Editing a minibinder against a DUF402 protein

A glutamate sits on a strand of the target, with a run of valines on one side and a histidine and an arginine on the other. The target is a DUF402 domain-containing protein from Bacillota, and its designed partner is a 70-residue minibinder.

Target sequence: MDLSTLPIQRGDNIIERKIRYDSVVVEHRCKLLKAQSNSVVLFHAIQNSFTMMASQTKLSIPKGSYTIGYYWKDRPYNLYVWRDEKGKYLGSYFNIVKNTYMTDQLVSFEDLIIDIMVLPNGEYFILDEDELPETLSRFENGTVLQALNSLTDSIDIFLPQIISETGKNYKHEELLPWLNKGLTF

Starting binder: MSEEVAEEIFRYVLREYADELRNKDEVPKEMEAEDRDGTRYRVRLEKDGNLVTVTIYDGDDFTRFTRRLR

A model of the two together, with the target as the first chain:
Amino acid sequence: MDLSTLPIQRGDNIIERKIRYDSVVVEHRCKLLKAQSNSVVLFHAIQNSFTMMASQTKLSIPKGSYTIGYYWKDRPYNLYVWRDEKGKYLGSYFNIVKNTYMTDQLVSFEDLIIDIMVLPNGEYFILDEDELPETLSRFENGTVLQALNSLTDSIDIFLPQIISETGKNYKHEELLPWLNKGLTF
Amino acid sequence: MSEEVAEEIFRYVLREYADELRNKDEVPKEMEAEDRDGTRYRVRLEKDGNLVTVTIYDGDDFTRFTRRLR
Repeated sequence: MDLSTLPIQRGDNIIERKIRYDSVVVEHRCKLLKAQSNSVVLFHAIQNSFTMMASQTKLSIPKGSYTIGYYWKDRPYNLYVWRDEKGKYLGSYFNIVKNTYMTDQLVSFEDLIIDIMVLPNGEYFILDEDELPETLSRFENGTVLQALNSLTDSIDIFLPQIISETGKNYKHEELLPWLNKGLTF
Repeated sequence: MSEEVAEEIFRYVLREYADELRNKDEVPKEMEAEDRDGTRYRVRLEKDGNLVTVTIYDGDDFTRFTRRLR
């Protein structure tokens, strides 16, 4: 389906559906930022703080932060770009996925356990390898390791380009109405 | 609401209603849950066959978990 030809607009509600490897389905309501033929960009407000840990490093996402999420039909990952309530870049997060599927109301993907946390300085950490049911090289017939290697080989060029485009295309000032709507509509 | 907070509520609801989920075919319930900061969330528990759905609302937003009972 070519999403760019559908009657959907920036600000429309889109459900993000994550199918976890344990088969629990997790869904969130997001807002559409952009739709292209093979990709979408979504907005999601973060109401509560959380902290992610990698080794001895932590990344804290404070209350009032938001996600600008990038999803591709033809890539084995998606990407969260986090900003605080003042628009400051906090870091990024790649989910390794398969079977990304999109409609005018839904973005769905299967989560393959392995994630990459990226700090604002560009340092990255591979997460959750200890949760795999087998070795990384055997998991999913080696496709997760292949995706990881491809992504980490190019992350230092690829991610800064996306962060730069995020700043140009999705200005914090233009997203404030969605973030500061502590309203009960 | 963070997915971490929502998952804590989800697991709490599954524990609190484990007996009812095990013994009844349909369990549509609404309740309220509270996080560490005192924020309250409307929560809906539903069962359809062996599929259990917990929706945690935060204003107009939600996080929804669906799992299959064994």

The binder's fourth strand pairs with the target strand around that glutamate, E27, while its first helix faces target K18 and R20. All structures and outcomes here are computed, not measured. Each trial edits the incumbent, the best binder so far, beginning with the starting design.

Trial 1. In predicted binding, is M1I+S2N an improvement or a regression over the incumbent?

Prediction: Neither; it performs on par. Binder I1 only grazes the target, as methionine does. N2 keeps the contact with target F50 and adds a backbone hydrogen bond to target N48, while binder D61 gains a hydrogen bond to target Q47. These additions bring no clear benefit, and the incumbent stays.

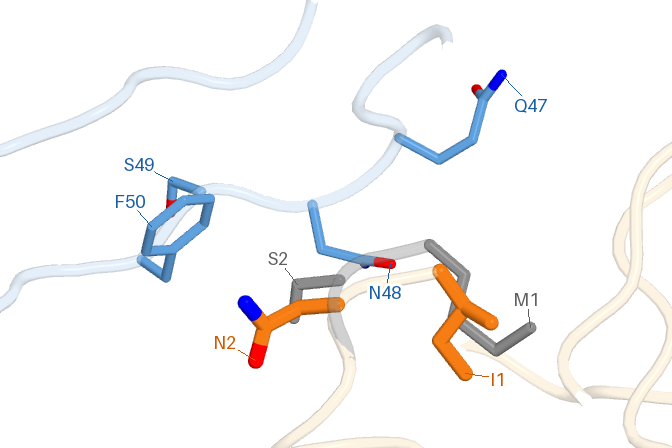
M1I and S2N near target Q47, N48 and F50, with old side chains gray, new ones orange and target residues blue. Each close-up shows one of several predicted models, with close polar atoms joined by dashes; the text goes by what most predictions agree on, which may be fewer bonds.

Trial 2. Is E3R+D61E predicted to strengthen or weaken binding?

Prediction: Weaken it. In the binder's first helix, E3 forms a salt bridge with target K18, whereas arginine puts like charges together. On the fourth strand, the longer E61 rests against target Q47. Either edit could be responsible for the decline, and neither is kept.

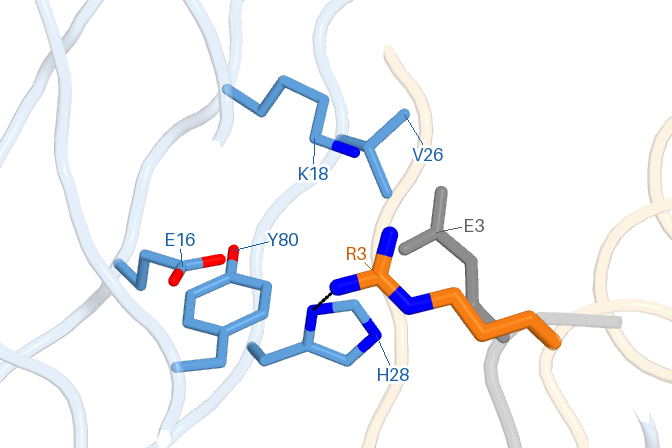
E3R near target E16, K18, H28 and Y80.

Trial 3. Does E3R+D58L show higher predicted affinity than the incumbent?

Prediction: No, comparable, so the incumbent stays. Binder R3 again sits near target K18, but now lies against target Y80 and hydrogen-bonds to it. L58 keeps aspartate's contact with target Q47. The K18 salt bridge appears replaceable, perhaps because the new contact compensates.

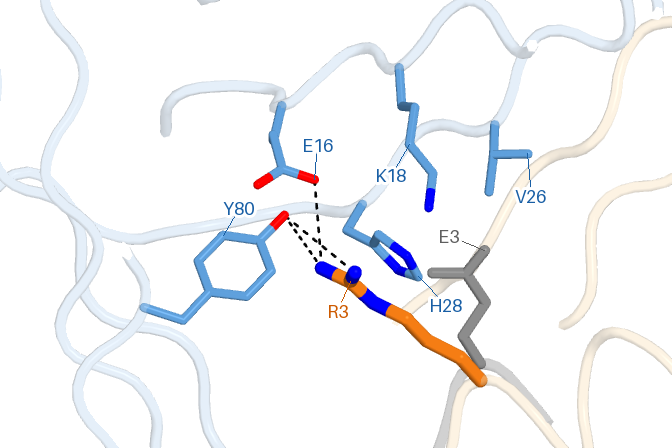
E3R with target K18, V26, H28 and Y80.

Trial 4. Is D35N+F62D a step forward or back in predicted binding?

Prediction: A step back, and it is dropped. Binder F62 lies against target I15 and R29; aspartate trades that packing for a salt bridge with R29. Binder position 35 loses its hydrogen bond to target N48, and R64 its salt bridge with target E27. The new charge pair apparently cannot cover the combined losses.

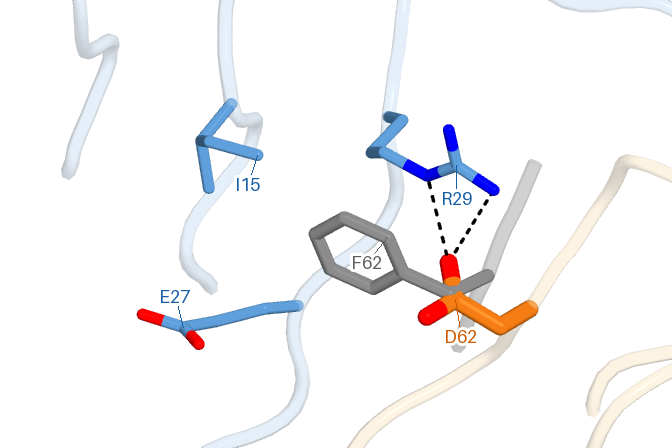
F62D beside target I15, E27 and R29.

Trial 5. Is R11D+F62S expected to tighten or loosen binding?

Prediction: Loosen it greatly. R11D removes a positive charge near target R20, which looks helpful on paper, but makes no lasting contact. Serine at binder position 62 is too small to reproduce the ring's packing against target I15 and R29. Together with trial 4, this suggests the ring matters, though neither trial isolates it. The incumbent stays.

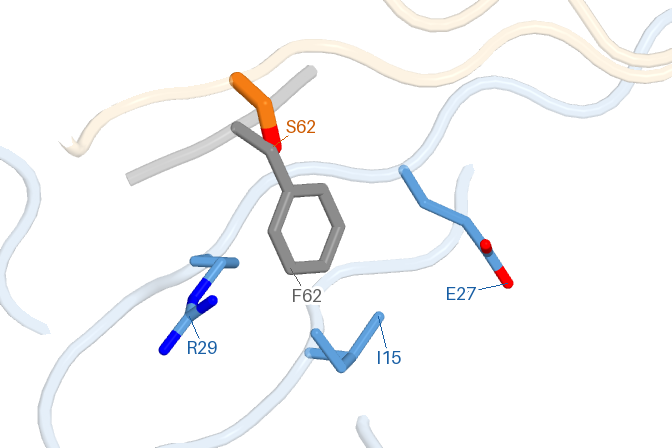
F62S beside target I15, E27 and R29.

Trial 6. Does T63V+R64T enhance modelled affinity?

Prediction: No, it is sharply diminished, and the pair is discarded. Binder V63 still touches target H28 but lacks the hydroxyl that hydrogen-bonds to it. T64 keeps the backbone pairing with target E27 and loses the salt bridge. Both new residues suit a strand, so strand preference alone seems insufficient here.

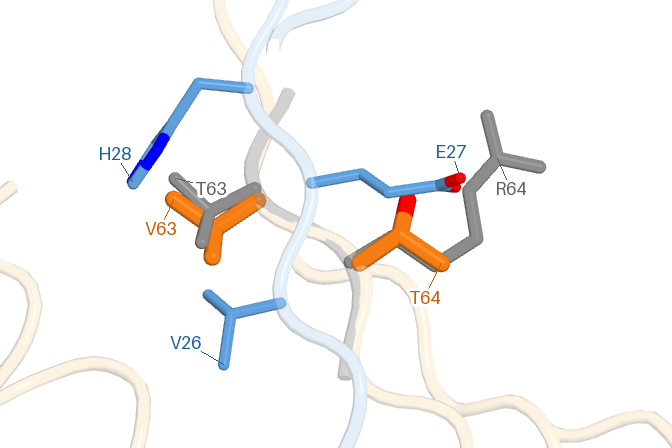
T63V and R64T along target V26, E27 and H28.

Trial 7. For computed binding, is E7D+R64I an improvement or a regression?

Prediction: A regression. The shorter binder D7 still forms a salt bridge with target R20, while I64 holds target E27 through the backbone alone. Replacing a long polar side chain with a branched hydrophobic one is a plausible cost, though E7D may contribute. Neither is kept.

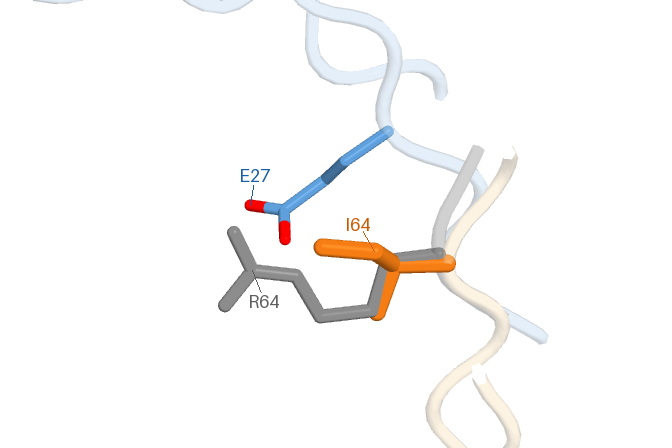
R64I opposite target E27.

Trial 8. Is E7M+F65Y predicted to strengthen or weaken binding?

Prediction: Weaken it, so the incumbent stands. Binder M7 lies against target R20 but cannot pair with its charge. Y65 reaches target V24 as well as V26, and binder D60 meets target T184. However, binder D58 and F62 lose their packing with target Q47 and I15, respectively. The losses seem to outweigh the gains.

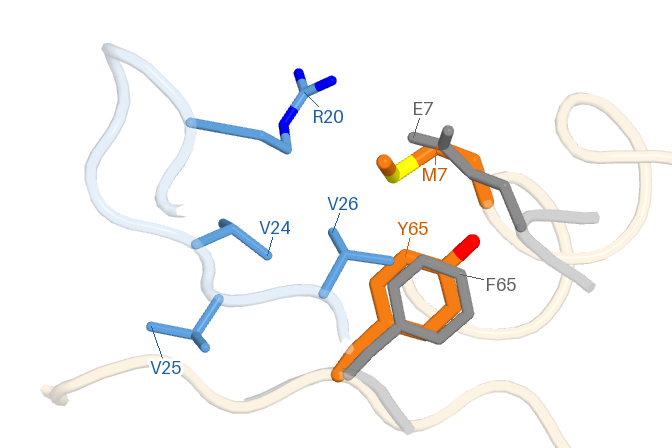
E7M and F65Y near target R20, V24 and V26.

Trial 9. Does T66S+L69I show enhanced predicted affinity?

Prediction: No, comparable. Binder position 66 bonds to target V25 backbone to backbone, which serine does too. Position 69 makes no persistent target contact before or after. The preserved contacts fit the outcome, and the incumbent stays.

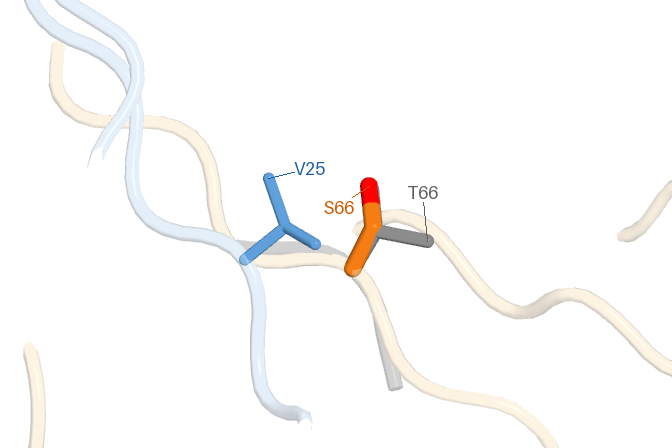
T66S opposite target V25.

Trial 10. In modelled binding, is R64Q+T66G a gain or a loss?

Prediction: A large loss, and it is dropped. The binder shifts: Q64 pairs with the backbone of target V25 in place of E27, and G66 loses steady contact. Binder D61 gains contacts with target H28 and R29, but D60 lets go of target R29 and F62 of target I15. Flexible glycine may loosen the strand and let it slip, although its effect is not isolated.

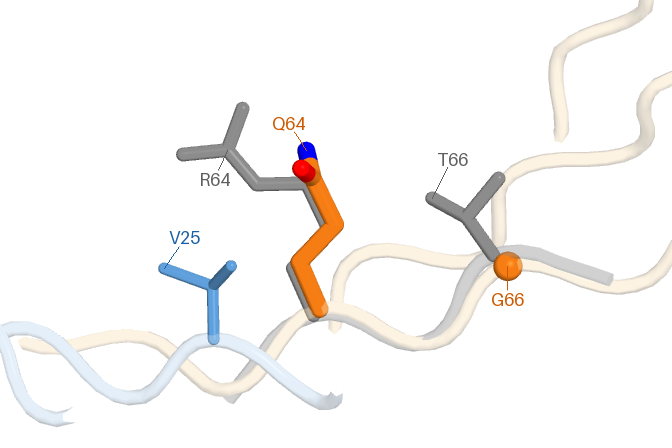
R64Q and T66G near target V25, with the old binder laid onto the new pose.

Trial 11. Is E3W+V5I expected to strengthen or weaken binding?

Prediction: Neither; it stays about the same. Binder W3 gives up the salt bridge with target K18 and settles against target M52, while position 5 still makes no regular contact. As in trial 3, position 3 seems able to swap one interaction for another. The incumbent remains.

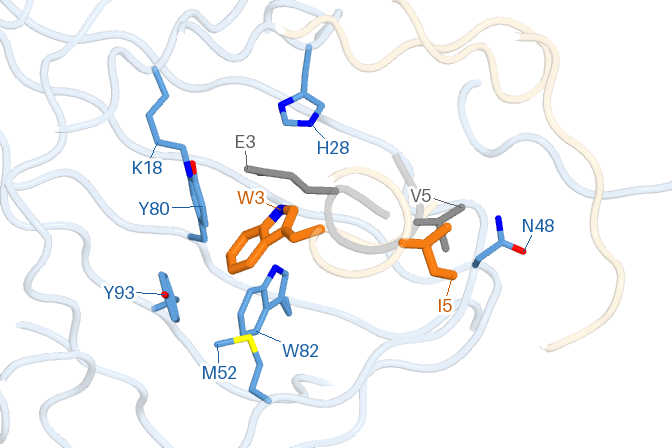
E3W and V5I with target K18, N48, M52 and Y80.

Trial 12. Does V5A+F65K raise computed affinity?

Prediction: No, it lowers it. Binder A5 only brushes target N48. K65 still touches target V26 but brings positive charge near target R20, as binder R67 now does too. Binder E7 loses its salt bridge to R20, although E3 gains one and D61 pairs with target R29. Lysine probably suits this hydrophobic patch beside an arginine poorly. Both edits are dropped.

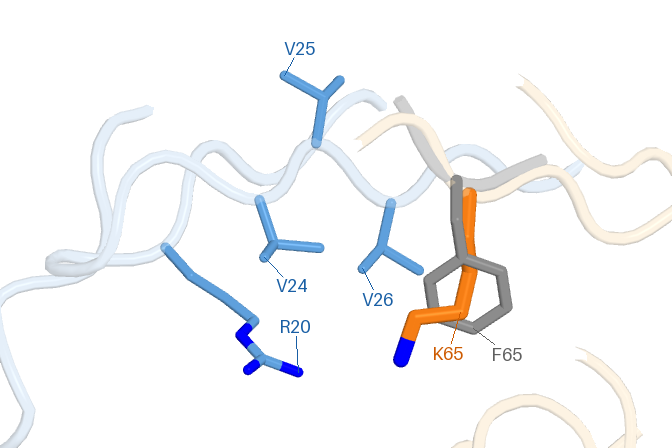
F65K near target R20, V24 and V26.

Trial 13. In predicted binding, is Y41R+R64E an improvement or a regression?

Prediction: Neither; it is on par, and the incumbent stays. Binder E64 keeps its backbone bond to target E27 but now faces it with a like charge. R41 preserves the hydrogen bond to target N48. New links from binder E3 to target R20 and binder D37 to target N48 may compensate, but the contacts do not fully explain why this charge reversal is tolerated.

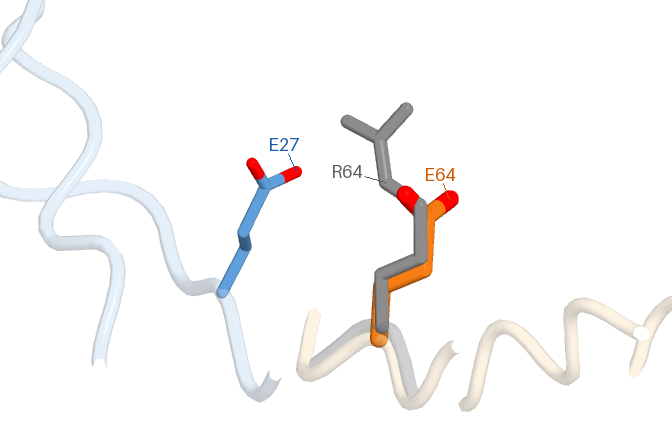
R64E opposite target E27.

Trial 14. Is E4P+F62W predicted to tighten or loosen binding?

Prediction: Tighten it. Binder W62 retains the packing against target I15 and R29 and spreads onto E27 and H28. P4, near the start of the helix where proline is often tolerated, rests on target F50, which glutamate hardly reaches. Binder R64 also gains packing with target E27. Broader packing is the likely benefit, with the credit undivided, and both edits enter the new incumbent.

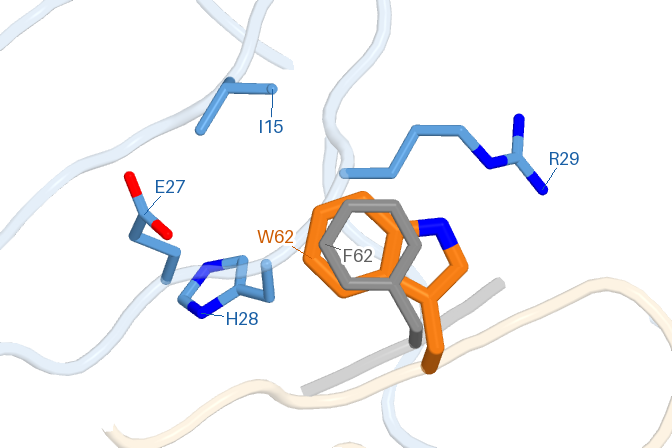
F62W beside target I15, E27, H28 and R29.

Trial 15. Does M1L+R64H show enhanced modelled affinity over this incumbent?

Prediction: No, greatly diminished. Binder L1, like methionine, only skims the target. H64 keeps the backbone bond and packing with target E27 but loses the salt bridge. A shorter, mostly neutral ring may be a poor substitute for a flexible charged chain, though trial 13 argues against blaming the bridge alone. Neither edit is kept.

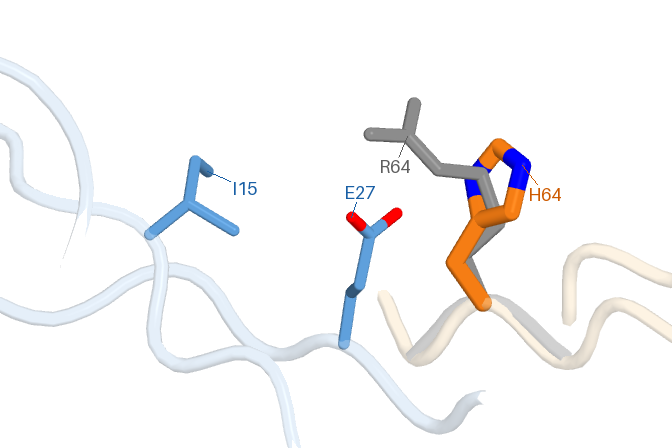
R64H near target I15 and E27.

Trial 16. For computed binding, is M1I+D61Y an improvement or a regression?

Prediction: An improvement, and both edits are carried forward. In the incumbent, binder D61 forms a salt bridge with target R29 and a hydrogen bond with target Q47. Tyrosine instead lies against target K31, A45 and N180 and hydrogen-bonds to the backbone of target W178. Binder I1 gains backbone pairing with target A45 and I46, and E3 adds contacts with target V26 and H28. The even result with M1I in trial 1 points toward the tyrosine, but that trial has a different partner edit and background.

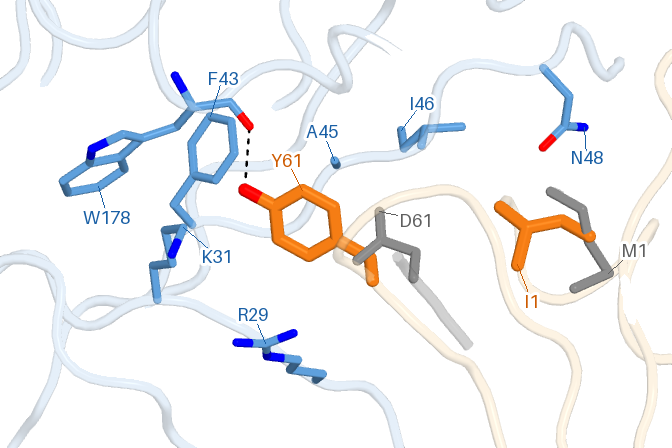
M1I and D61Y among target R29, K31, A45, I46 and W178.

Trial 17. Is R64K+R67N predicted to strengthen or weaken binding?

Prediction: Neither; it is about the same, so the incumbent stays. Binder K64 keeps the backbone bond to target E27 without arginine's salt bridge or packing, again suggesting that the bridge is dispensable. N67 rests on target V24, as arginine does.

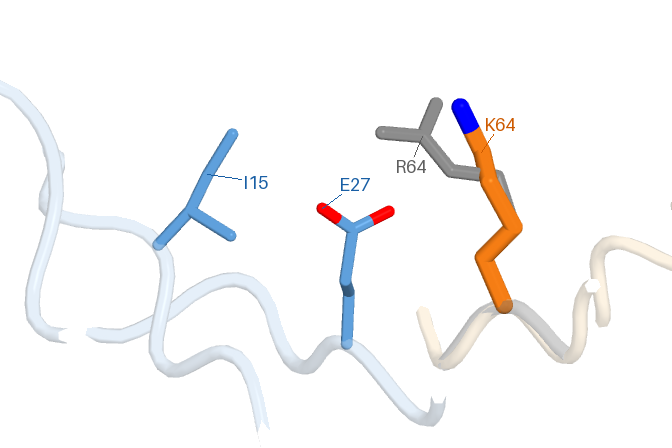
R64K near target I15 and E27.

Trial 18. Does Y41F+T63N enhance predicted affinity?

Prediction: No, it falls steeply, and the edits are discarded. Binder position 41 only grazes target N48 with either ring, and N63 keeps both the hydrogen bond and the packing with target H28. The contacts do not explain the drop. Asparagine's lower preference for strands is one possibility, and an effect of Y41F within the binder is another.

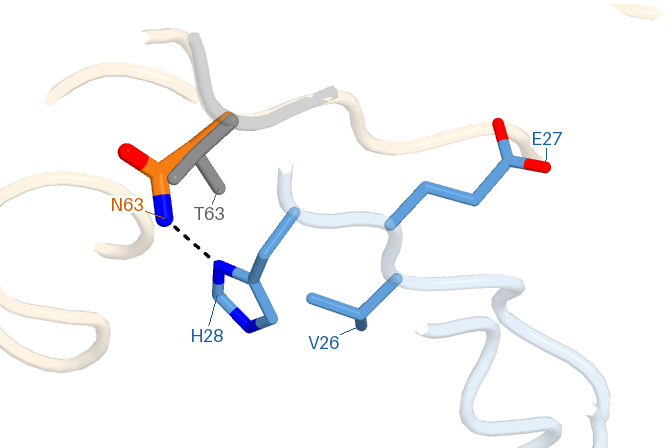
T63N along target V26, E27 and H28.

The best design is the incumbent from trial 16, which carries M1I+E4P+D61Y+F62W. It is predicted to bind far better than the start, and its interface is modelled with confidence.

Final binder: ISEPVAEEIFRYVLREYADELRNKDEVPKEMEAEDRDGTRYRVRLEKDGNLVTVTIYDGDYWTRFTRRLR

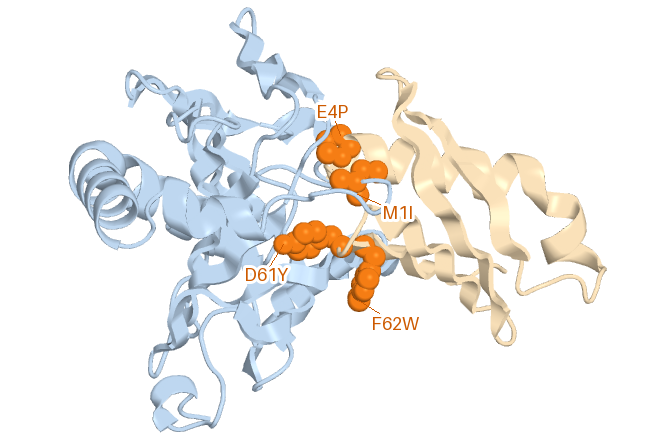
The final complex, with the target pale blue, the binder pale orange and the side chains changed by M1I+E4P+D61Y+F62W as orange spheres.

The predictions favor a binder whose fourth strand pairs with the backbone of target V25, E27 and R29, through binder positions 66, 64 and 62. Large aromatics suit one end: tryptophan at 62 over target I15 and R29, and tyrosine at 61 reaching target K31 and W178. Threonine is favored at 63 against target H28, and phenylalanine at 65 against target V26. Arginine suits 64, where variants with lysine or glutamate also hold level.

Beyond that strand, the favored design has binder I1 along target A45 and I46, P4 on target F50, and an acid at 7 facing target R20. Binder positions 3 and 67 appear more forgiving. Because every trial pairs two edits, these single-position preferences are inferences. With that caution, the predictions favor avoiding small polar residues at binder position 62, valine or asparagine at 63, threonine, isoleucine, glutamine or histidine at 64, lysine or tyrosine at 65, and glycine at 66.